Researcher: The target is an HPt domain-containing protein from Myxococcia: MWMNKDEALQERLRVIRKGFFRKLPSRLTRIEDNKNQWLQSQDQEAYAAFYRDIHSLAGSASTFGAEELGMQARELTNMLKTFAQAPLPNETQRQTIDALLANLHQIVEAHVQ

The starting antibody Fv, numbered sequentially along each chain (H: heavy, L: light, target residues unprefixed), is: VH: EVQLVESGGGLVQPGGSLRLSCAASEFDVDYFWISWVRQAPGKGLEWVSVIYPFDKSAYADSVKGRFTISRDSSKNTLYLQMNSLRAEDTAVYYCARTKNPNSLAYWGQGTLVTVSS VL: DIQMTQPPSPLFASVGDRVTITCRASQSISNYLAWYQQKPGKAPKLLIYKYSNLQSGVPSRFSGSGSETEFTLTISSLQPDDFATYYCQQGYSPPYTFGQGTKVEIK

Structure prediction before any mutation:
């Protein structure tokens, strides 16, 4: 049985989407580790990795049919921009960051079920 | 390893212009604080300018209005455009990157700028 | 602008001495104080950040202390490699000013 070019393209996209969602839990673990390192020591490598992963997630999530994930990630990246030159987030701002990450975890958990 | 390499120094007359470059490797210039620091011959260190992520920068009072810090993300390079140069601007110019905010952990080798008639 | 003041150069010392270098800020800089070492013809090297944290790879004989406006770099037992010029820098607000430097010389 021969697949035409359109069917082969759709199968490749399905595989890529499946790989994206399968890797999200480990991505979020890495994101949490970088957040904690940044907040503990003001490590700018951790800030950069944290921002980059969230920003990349925001940019790619709609491509893979995860629009709410993308919207939540974008809100987090917009908030993170405010700390690029400023001191660490205060307690209220840290609670907001944690709430946004919790939303990301819940959305990911729903997708991997 | 993180590396910073300055270039573009040279001899220039007072009132002239010069553009310094700082080529970065092993990190993305878009996400770090990167400063220019200068040292006149036989003198101490003087902070000149910083660029932050997301289009913010700051300058020492002695260079405001004459110097402009910028970056080119596609080349992973910072620039210091120096206009209206004065004899007092003669120095080795270093670019340096933070690891923690406001602490310059990584330095280039420096490039010499001489402003003389 | 925040002025940073160090002791005048040179500071004479012998191998094995405990050496202290003070740095005073003209106003509070909280804990945003860094110390650098510089040898002739070389770029500065970060020793201490946030007044008391030892940068990776720096020998444990270096330590920092202080608060607000007065800070101290201590070398517990001076080694031959420690003859150099030392700068403090405030990181509290731009312009992020340096002290004028203190050169540690033999004898």
């Amino acid at each position: 049985m021969w697949m035409n070019k359109d069917e082969a393209l759709q199968e490749r996209l399905r595989v890529i989407r499946k790989g994206f969602f399968r890797k999200l839990p480990s991505r979020l673990t890495r994101i949490e580790d970088n957040k904690n390192q940044w907040l503990q020591s003001q490590d700018q490598e951790a800030y950069a990795a944290f921002y980059r992963d969230i920003h990349s997630l925001a940019g790619s999530a709609s491509t893979f049919g995860a629009e709410e994930l993308g919207m939540q990630a974008r809100e987090l990246t917009n908030m993170l921009k405010t700390f690029a030159q400023a001191p660490l987030p205060n307690e209220t701002q840290r609670q907001t960051i944690d709430a946004l990450l919790a939303n990301l975890h819940q959305i990911v958990e729903a997708h991997v079920q | 390893e993180v590396q910073l390499v300055e270039s573009g120094g040279g001899l220039v007359q007072p009132g002239g212009s010069l553009r310094l470059s700082c080529a970065a490797s092993e990190f993305d210039v878009d996400y770090f604080w990167i400063s220019w620091v200068r040292q006149a011959p036989g003198k101490g260190l003087e902070w000149v300018s910083v660029i932050y992520p997301f289009d913010k920068s700051a300058y020492a009072d002695s260079v405001k209005g004459r110097f402009t810090i910028s970056r080119d993300s596609s080349k992973n390079t910072l620039y210091l455009q120096m206009n209206s140069l004065r004899a007092e601007d003669t120095a080795v110019y270093y670019c340096a990157r933070t690891k923690n905010p406001n602490s310059l952990a990584y330095w280039g080798q420096g490039t010499l700028v001489t402003v003389s008639s | 602008d925040i002025q940073m003041t160090q002791p005048p150069s040179p500071l004479f010392a012998s191998v094995g001495d405990r050496v202290t270098i003070t740095c005073r800020a003209s106003q509070s800089i909280s804990n945003y104080l860094a110390w650098y070492q510089q040898k002739p013809g070389k770029a500065p090297k970060l020793l201490i950040y946030k007044y008391s944290n030892l940068q990776s790879g720096v020998p444990s004989r270096f330590s920092g202390s202080g608060s607000e406006t007065e800070f101290t770099l201590t070398i517990s037992s001076l080694q031959p490699d420690d003859f150099a010029t030392y700068y403090c820098q405030q990181g509290y607000s731009p312009p992020y000013t340096f002290g004028q430097g203190t050169k540690v010389e033999i004898k």

Modeller: All structures and binding effects here are computed predictions, not measurements.

Researcher: H:Y52 rests against Q85, H:F54 against Y51, K81 and A84, and H:N100 hydrogen-bonds to the S41 backbone. Does H:Y52T/F54Y/N100V leave binding unchanged?

Modeller: No, predicted binding falls steeply, so the starting design remains the reference. The candidate has no reliable pose, and the three mutations cannot be told apart.

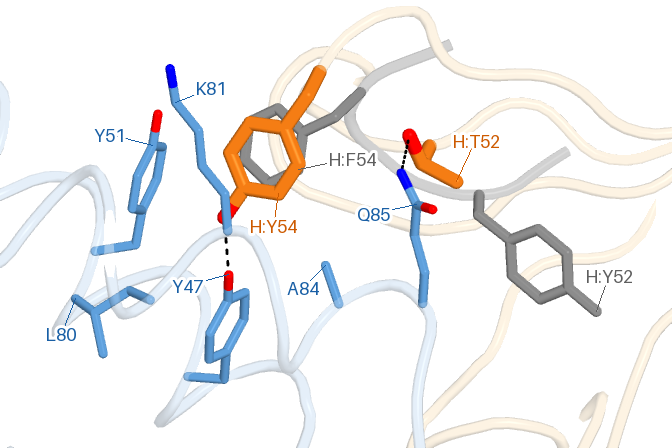
H:F54Y and H:Y52T near Y51, K81, A84 and Q85, with old side chains gray, new ones orange and target residues blue. The close-ups each come from a single predicted structure, whose polar contacts are dashed; the text goes by what most predictions agree on, which may be fewer bonds.

Researcher: H:Y31 contacts A48 and Y51, H:R97 forms a salt bridge with E45, and H:N100 bonds to S41. After H:Y31V/R97N/N100D, does the antibody bind more or less avidly?

Modeller: Much less avidly, the prediction suggests, with no dependable pose. Removing a positive charge and adding a negative one may suit the acidic D43 and E45 poorly.

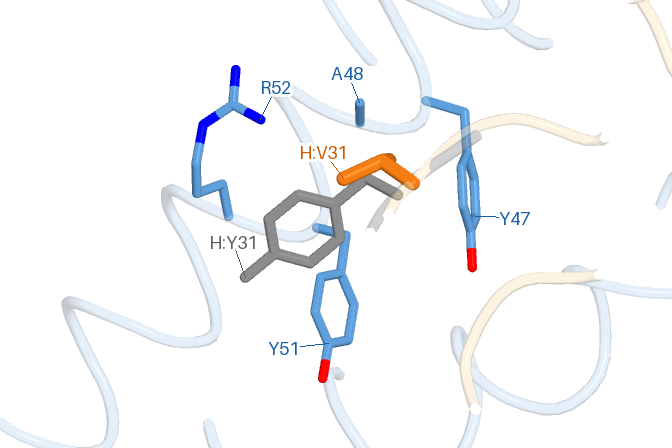
H:Y31V beside Y47, A48 and Y51.

Researcher: H:Y106 grazes E45, L:Y32 grazes Q42, and L:K50 hydrogen-bonds to Q42. Real talk, is H:Y106D with L:Y32E/K50W bad news for binding?

Modeller: Yes, predicted binding suffers. The pose is uncertain, but extra negative charge near an acidic patch is again a possible cause.

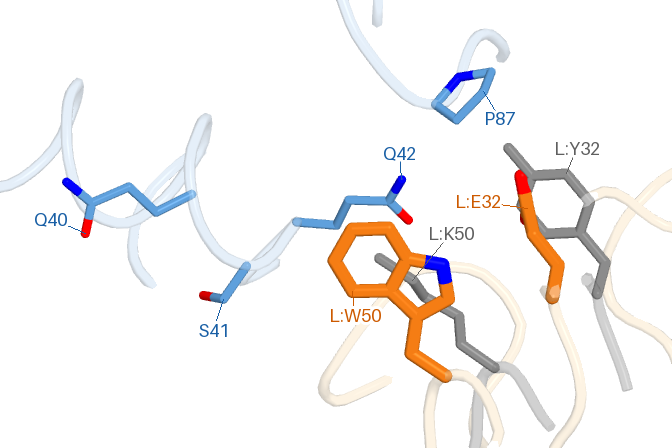
L:K50W and L:Y32E near Q40, S41 and Q42.

Researcher: H:Y52 lies against Q85 and H:P53 against A84. Say whether H:Y52R/P53L raises binding.

Modeller: It doesn't; it lowers predicted binding sharply, and no pose is trustworthy. Proline restricts the backbone, so its loss might disturb CDR-H2, though arginine could also contribute.

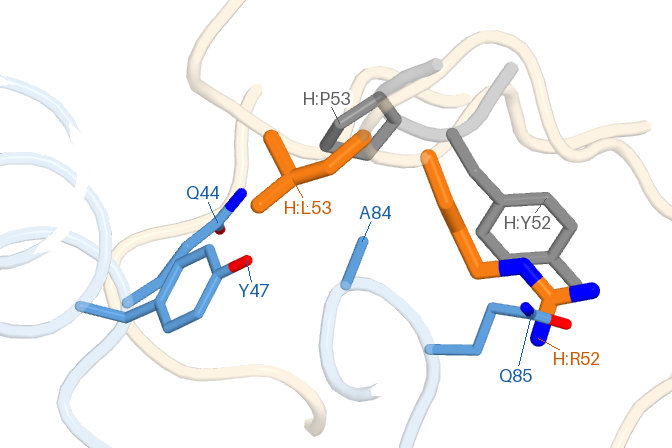
H:P53L and H:Y52R near Y47, A84 and Q85.

Researcher: H:Y31 sits on A48 and Y51, and H:N100 bonds to the S41 backbone. Should I expect H:Y31M/N100S to leave binding intact, or change it?

Modeller: Expect a change for the better; this becomes the reference. H:M31 keeps both contacts and adds Y47, while H:S100 preserves the hydrogen bond. Flexible methionine may fit this nonpolar helix surface better, though neither mutation is tested alone.

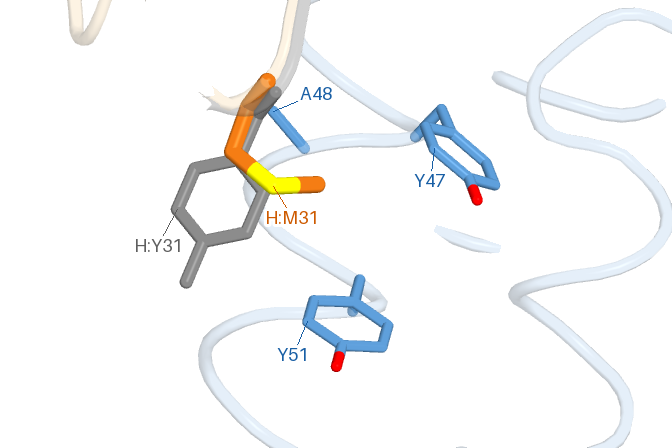
H:Y31M against Y47, A48 and Y51.

Researcher: H:Y52 meets Q85, H:F54 covers Y51, K81 and A84, and H:R97 pairs with E45. Does H:Y52N/F54D/R97N bring about stronger binding than the reference?

Modeller: No, computed binding weakens greatly, without a credible pose. Giving up two aromatic rings and a salt bridge plausibly removes too much support.

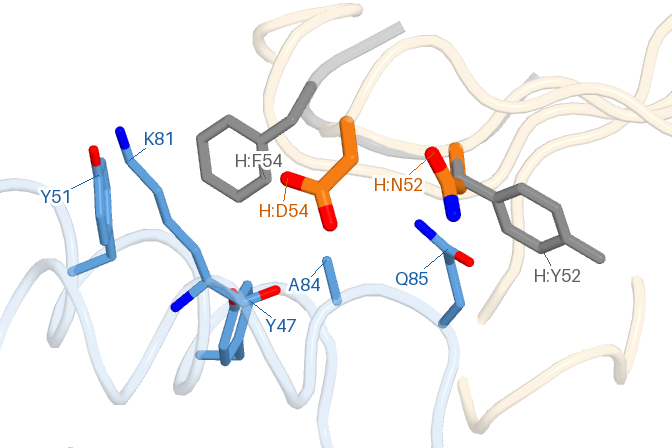
H:F54D and H:Y52N overlaid on the reference pose near Y51, K81, A84 and Q85.

Researcher: H:F32 touches Q44, E45 and A48. H:W33 touches Q44 and Q85 and hydrogen-bonds to the A84 backbone, while H:P101 meets Q42 and Q44. Does H:F32M/W33I/P101A leave binding unchanged?

Modeller: No, predicted binding goes up, making this the reference. H:M32 retains only E45, H:I33 only Q44, and H:A101 just brushes Q42. H:T98 also loses its hydrogen bond to Q44. However, the H:M31 backbone now bonds to Q44, L:Y32 bonds to Q42, and H:R97 lies against E45. Smaller side chains may let their neighbours settle closer.

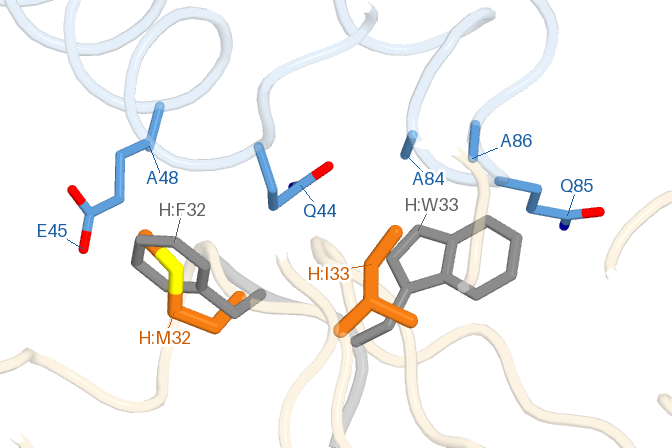
H:W33I and H:F32M near Q44, E45, A48 and A84.

Researcher: H:Y52 contacts Q85 and H:P53 contacts A84. H:K99 has a salt bridge to D43 and a backbone-to-backbone hydrogen bond with Q44. After H:Y52F/P53Q/K99L, is binding more or less avid?

Modeller: Far less avid, as modelled, and the pose is unresolved. Leucine cannot pair with D43, and the loop again loses its proline; either could matter.

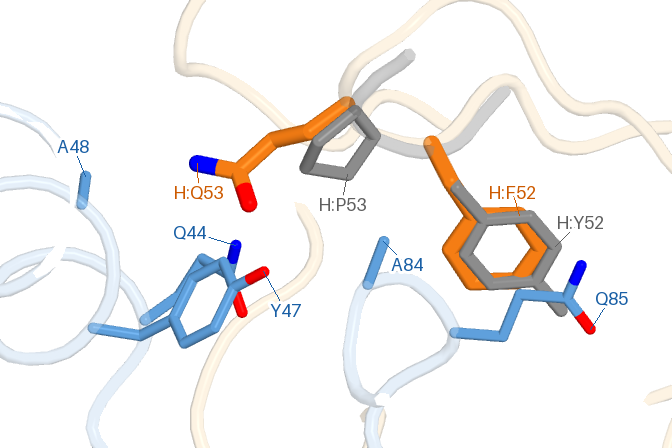
H:Y52F and H:P53Q overlaid on the reference pose near Y47, A84 and Q85.

Researcher: H:M32 leans on E45 and H:I33 on Q44. Is H:M32S/I33N bad news for binding?

Modeller: Yes, binding is predicted to drop. H:N33 keeps the Q44 contact and adds a hydrogen bond, but H:S32 leaves E45 and only skims Q44. The new bond may not repay the lost nonpolar packing.

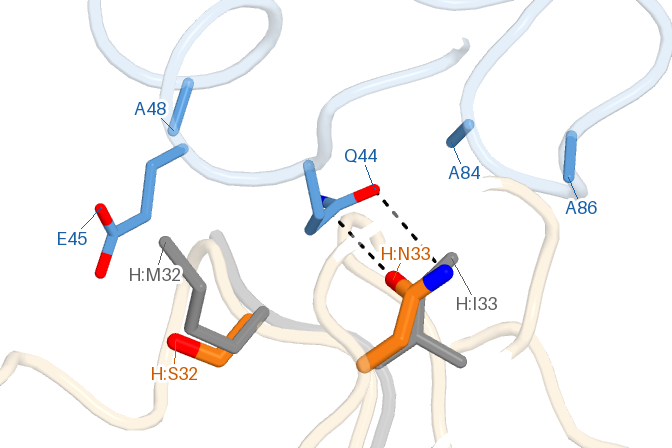
H:I33N and H:M32S near Q44 and E45.

Researcher: H:M32 contacts E45, and H:F54 spans Y51, K81 and A84. Say whether H:M32Q/F54H raises binding.

Modeller: It doesn't; predicted binding is far lower, with no convincing pose. Both replacements keep roughly the shape but add polarity, suggesting that at least one site prefers a nonpolar side chain.

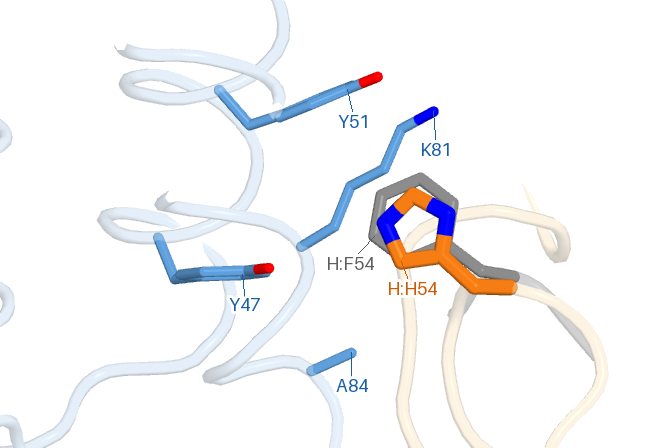
H:F54H overlaid on the reference pose near Y51, K81 and A84.

Researcher: H:I33 touches Q44, H:P53 touches A84, and H:F54 touches Y51, K81 and A84. Should I expect H:I33L/P53D/F54M to leave binding intact, or change it?

Modeller: Expect a large change for the worse. No firm pose emerges. Leucine and methionine stay nonpolar, but that may not make up for losing the proline and the flat ring.

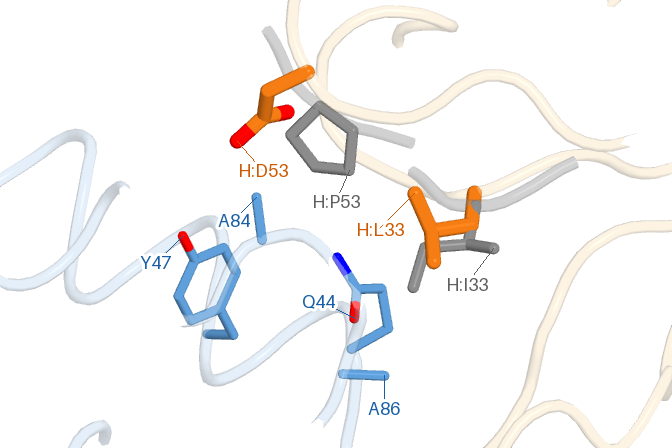
H:I33L and H:P53D overlaid on the reference pose near Q44, Y47 and A84.

Researcher: H:I33 rests on Q44, H:P53 rests on A84, and H:T98 grazes Q44. Does H:I33N/P53L/T98G give stronger binding than the reference?

Modeller: No, modelled binding weakens greatly. H:N33 hydrogen-bonds to Q44 and the A84 backbone, H:L53 meets Y47 instead of A84, and H:G98 still grazes Q44. Meanwhile H:M31 loses Y47 and Y51, and H:K99 loses its D43 salt bridge. Leucine may be crowding methionine off the helix.

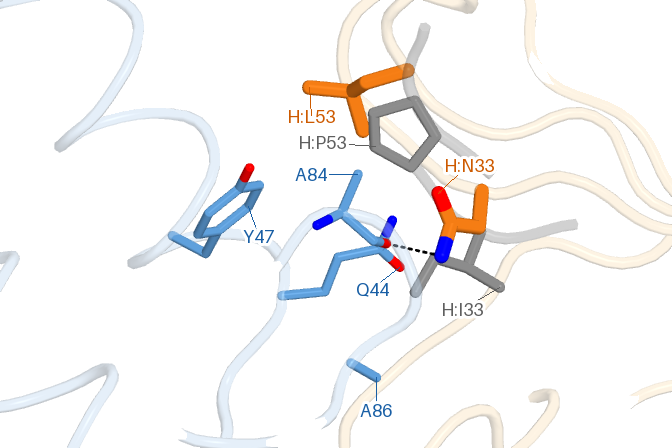
H:I33N and H:P53L near Q44, Y47 and A84.

Researcher: H:M32 and H:R97 both lie against E45, the arginine forming a salt bridge. Does H:M32V/R97L leave binding unchanged?

Modeller: No, predicted binding goes down. H:V32 only brushes Q44, and H:L97 makes no lasting target contact. H:A101 gains a backbone hydrogen bond with Q42, but losing both grips on E45 probably outweighs it.

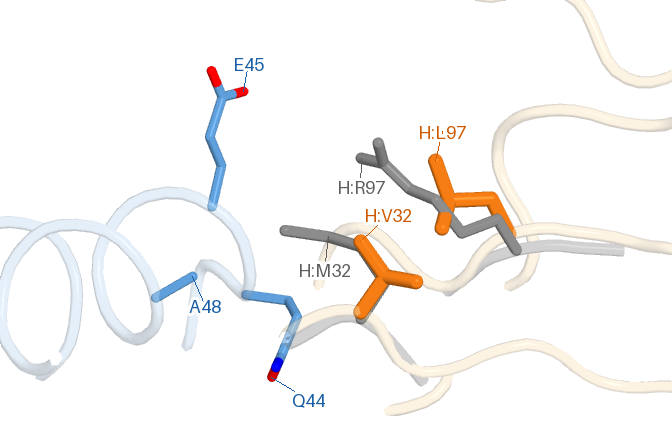
H:M32V and H:R97L near Q44 and E45.

Researcher: H:D30 skims R52, while H:Y52 and H:K56 press on Q85. After H:D30W/Y52S/K56H, is binding more or less avid?

Modeller: Less avid, going by the prediction. H:S52 touches and hydrogen-bonds to Q85, while H:W30 has only slight contact with Y51 and H:H56 with Q85. Serine's bond may be a poor substitute for a broad ring.

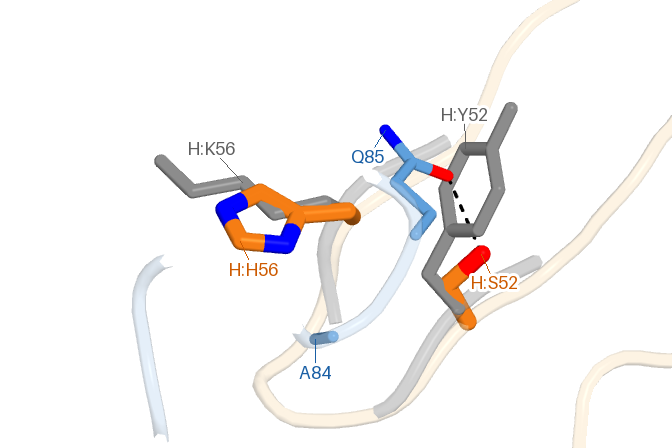
H:Y52S and H:K56H near A84 and Q85.

Researcher: H:P53 contacts A84, H:F54 covers Y51, K81 and A84, and L:K50 now only grazes Q40, S41 and Q42. Is H:P53M/F54D with L:K50Q bad news for binding?

Modeller: Yes, computed binding suffers badly, and the pose is unreliable. Aspartate could in principle pair with K81, but probably cannot replace the ring's packing, and the proline is gone too.

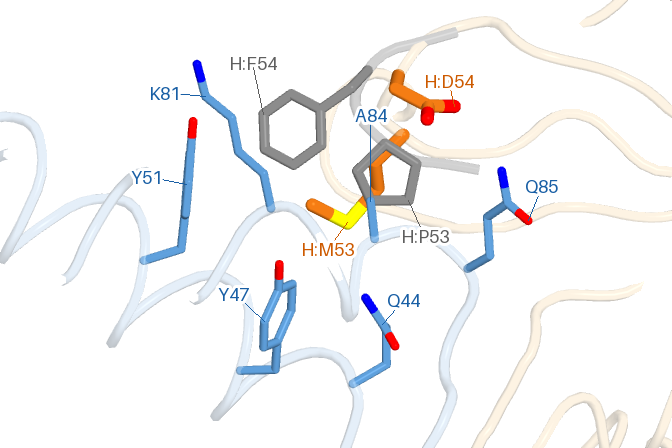
H:F54D and H:P53M near Y51, K81 and A84.

Researcher: H:Y52 and H:K56 contact Q85, and H:S100 bonds to the S41 backbone. Say whether H:Y52F/K56G/S100N raises binding.

Modeller: It does in the prediction, and this becomes the reference. H:F52 stays on Q85, which H:G56 hardly reaches. The restored H:N100 bonds to both backbone and side chain of S41. H:K99 adds a salt bridge to E45, and H:A101 a backbone hydrogen bond with Q42. A better-seated CDR-H3 may explain the gain, though no single mutation can be credited.

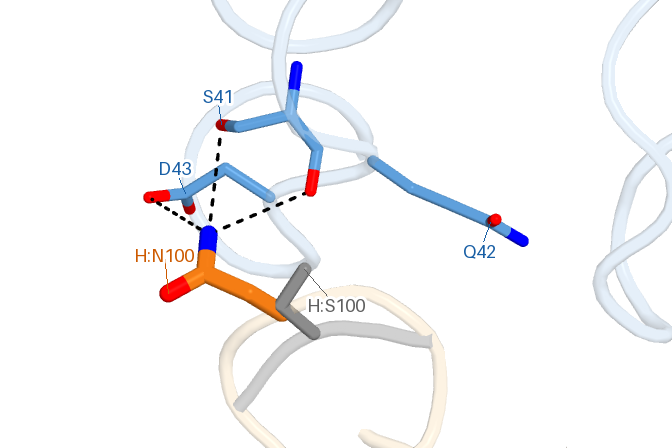
H:S100N beside S41, Q42 and D43.

Researcher: Which design is best overall?

Modeller: That one, carrying H:Y31M/F32M/W33I/Y52F/K56G/P101A. It has a confidently modelled interface and is predicted to bind far better than the start: VH: EVQLVESGGGLVQPGGSLRLSCAASEFDVDMMIISWVRQAPGKGLEWVSVIFPFDGSAYADSVKGRFTISRDSSKNTLYLQMNSLRAEDTAVYYCARTKNANSLAYWGQGTLVTVSS VL: DIQMTQPPSPLFASVGDRVTITCRASQSISNYLAWYQQKPGKAPKLLIYKYSNLQSGVPSRFSGSGSETEFTLTISSLQPDDFATYYCQQGYSPPYTFGQGTKVEIK

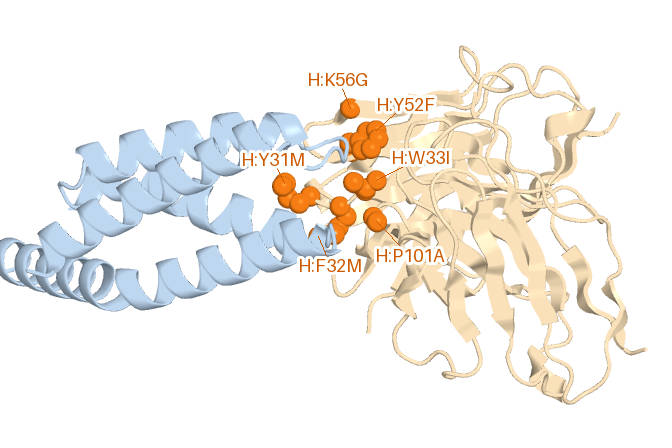
The final complex, with the target pale blue, the binder pale orange and side chains that differ from the start as orange spheres.

Researcher: What does this target want from a binder?

Modeller: The predictions favor positive charges at H:R97 and H:K99 facing D43 and E45, with hydrogen bonds from H:N100 to S41 and from L:Y32 and the H:A101 backbone to Q42. They favor medium-sized nonpolar side chains in CDR-H1: H:M31 on Y47, A48 and Y51, H:M32 on E45, and H:I33 on Q44. In CDR-H2 they favor an aromatic ring at H:52 against Q85, proline at H:53, and H:F54 across Y51, K81 and A84.

They disfavor adding acidic residues near the acidic patch, removing its salt bridges, or trading packing for a lone hydrogen bond. Every candidate replacing H:P53 or H:F54 is predicted to fare far worse, although each also carries other mutations.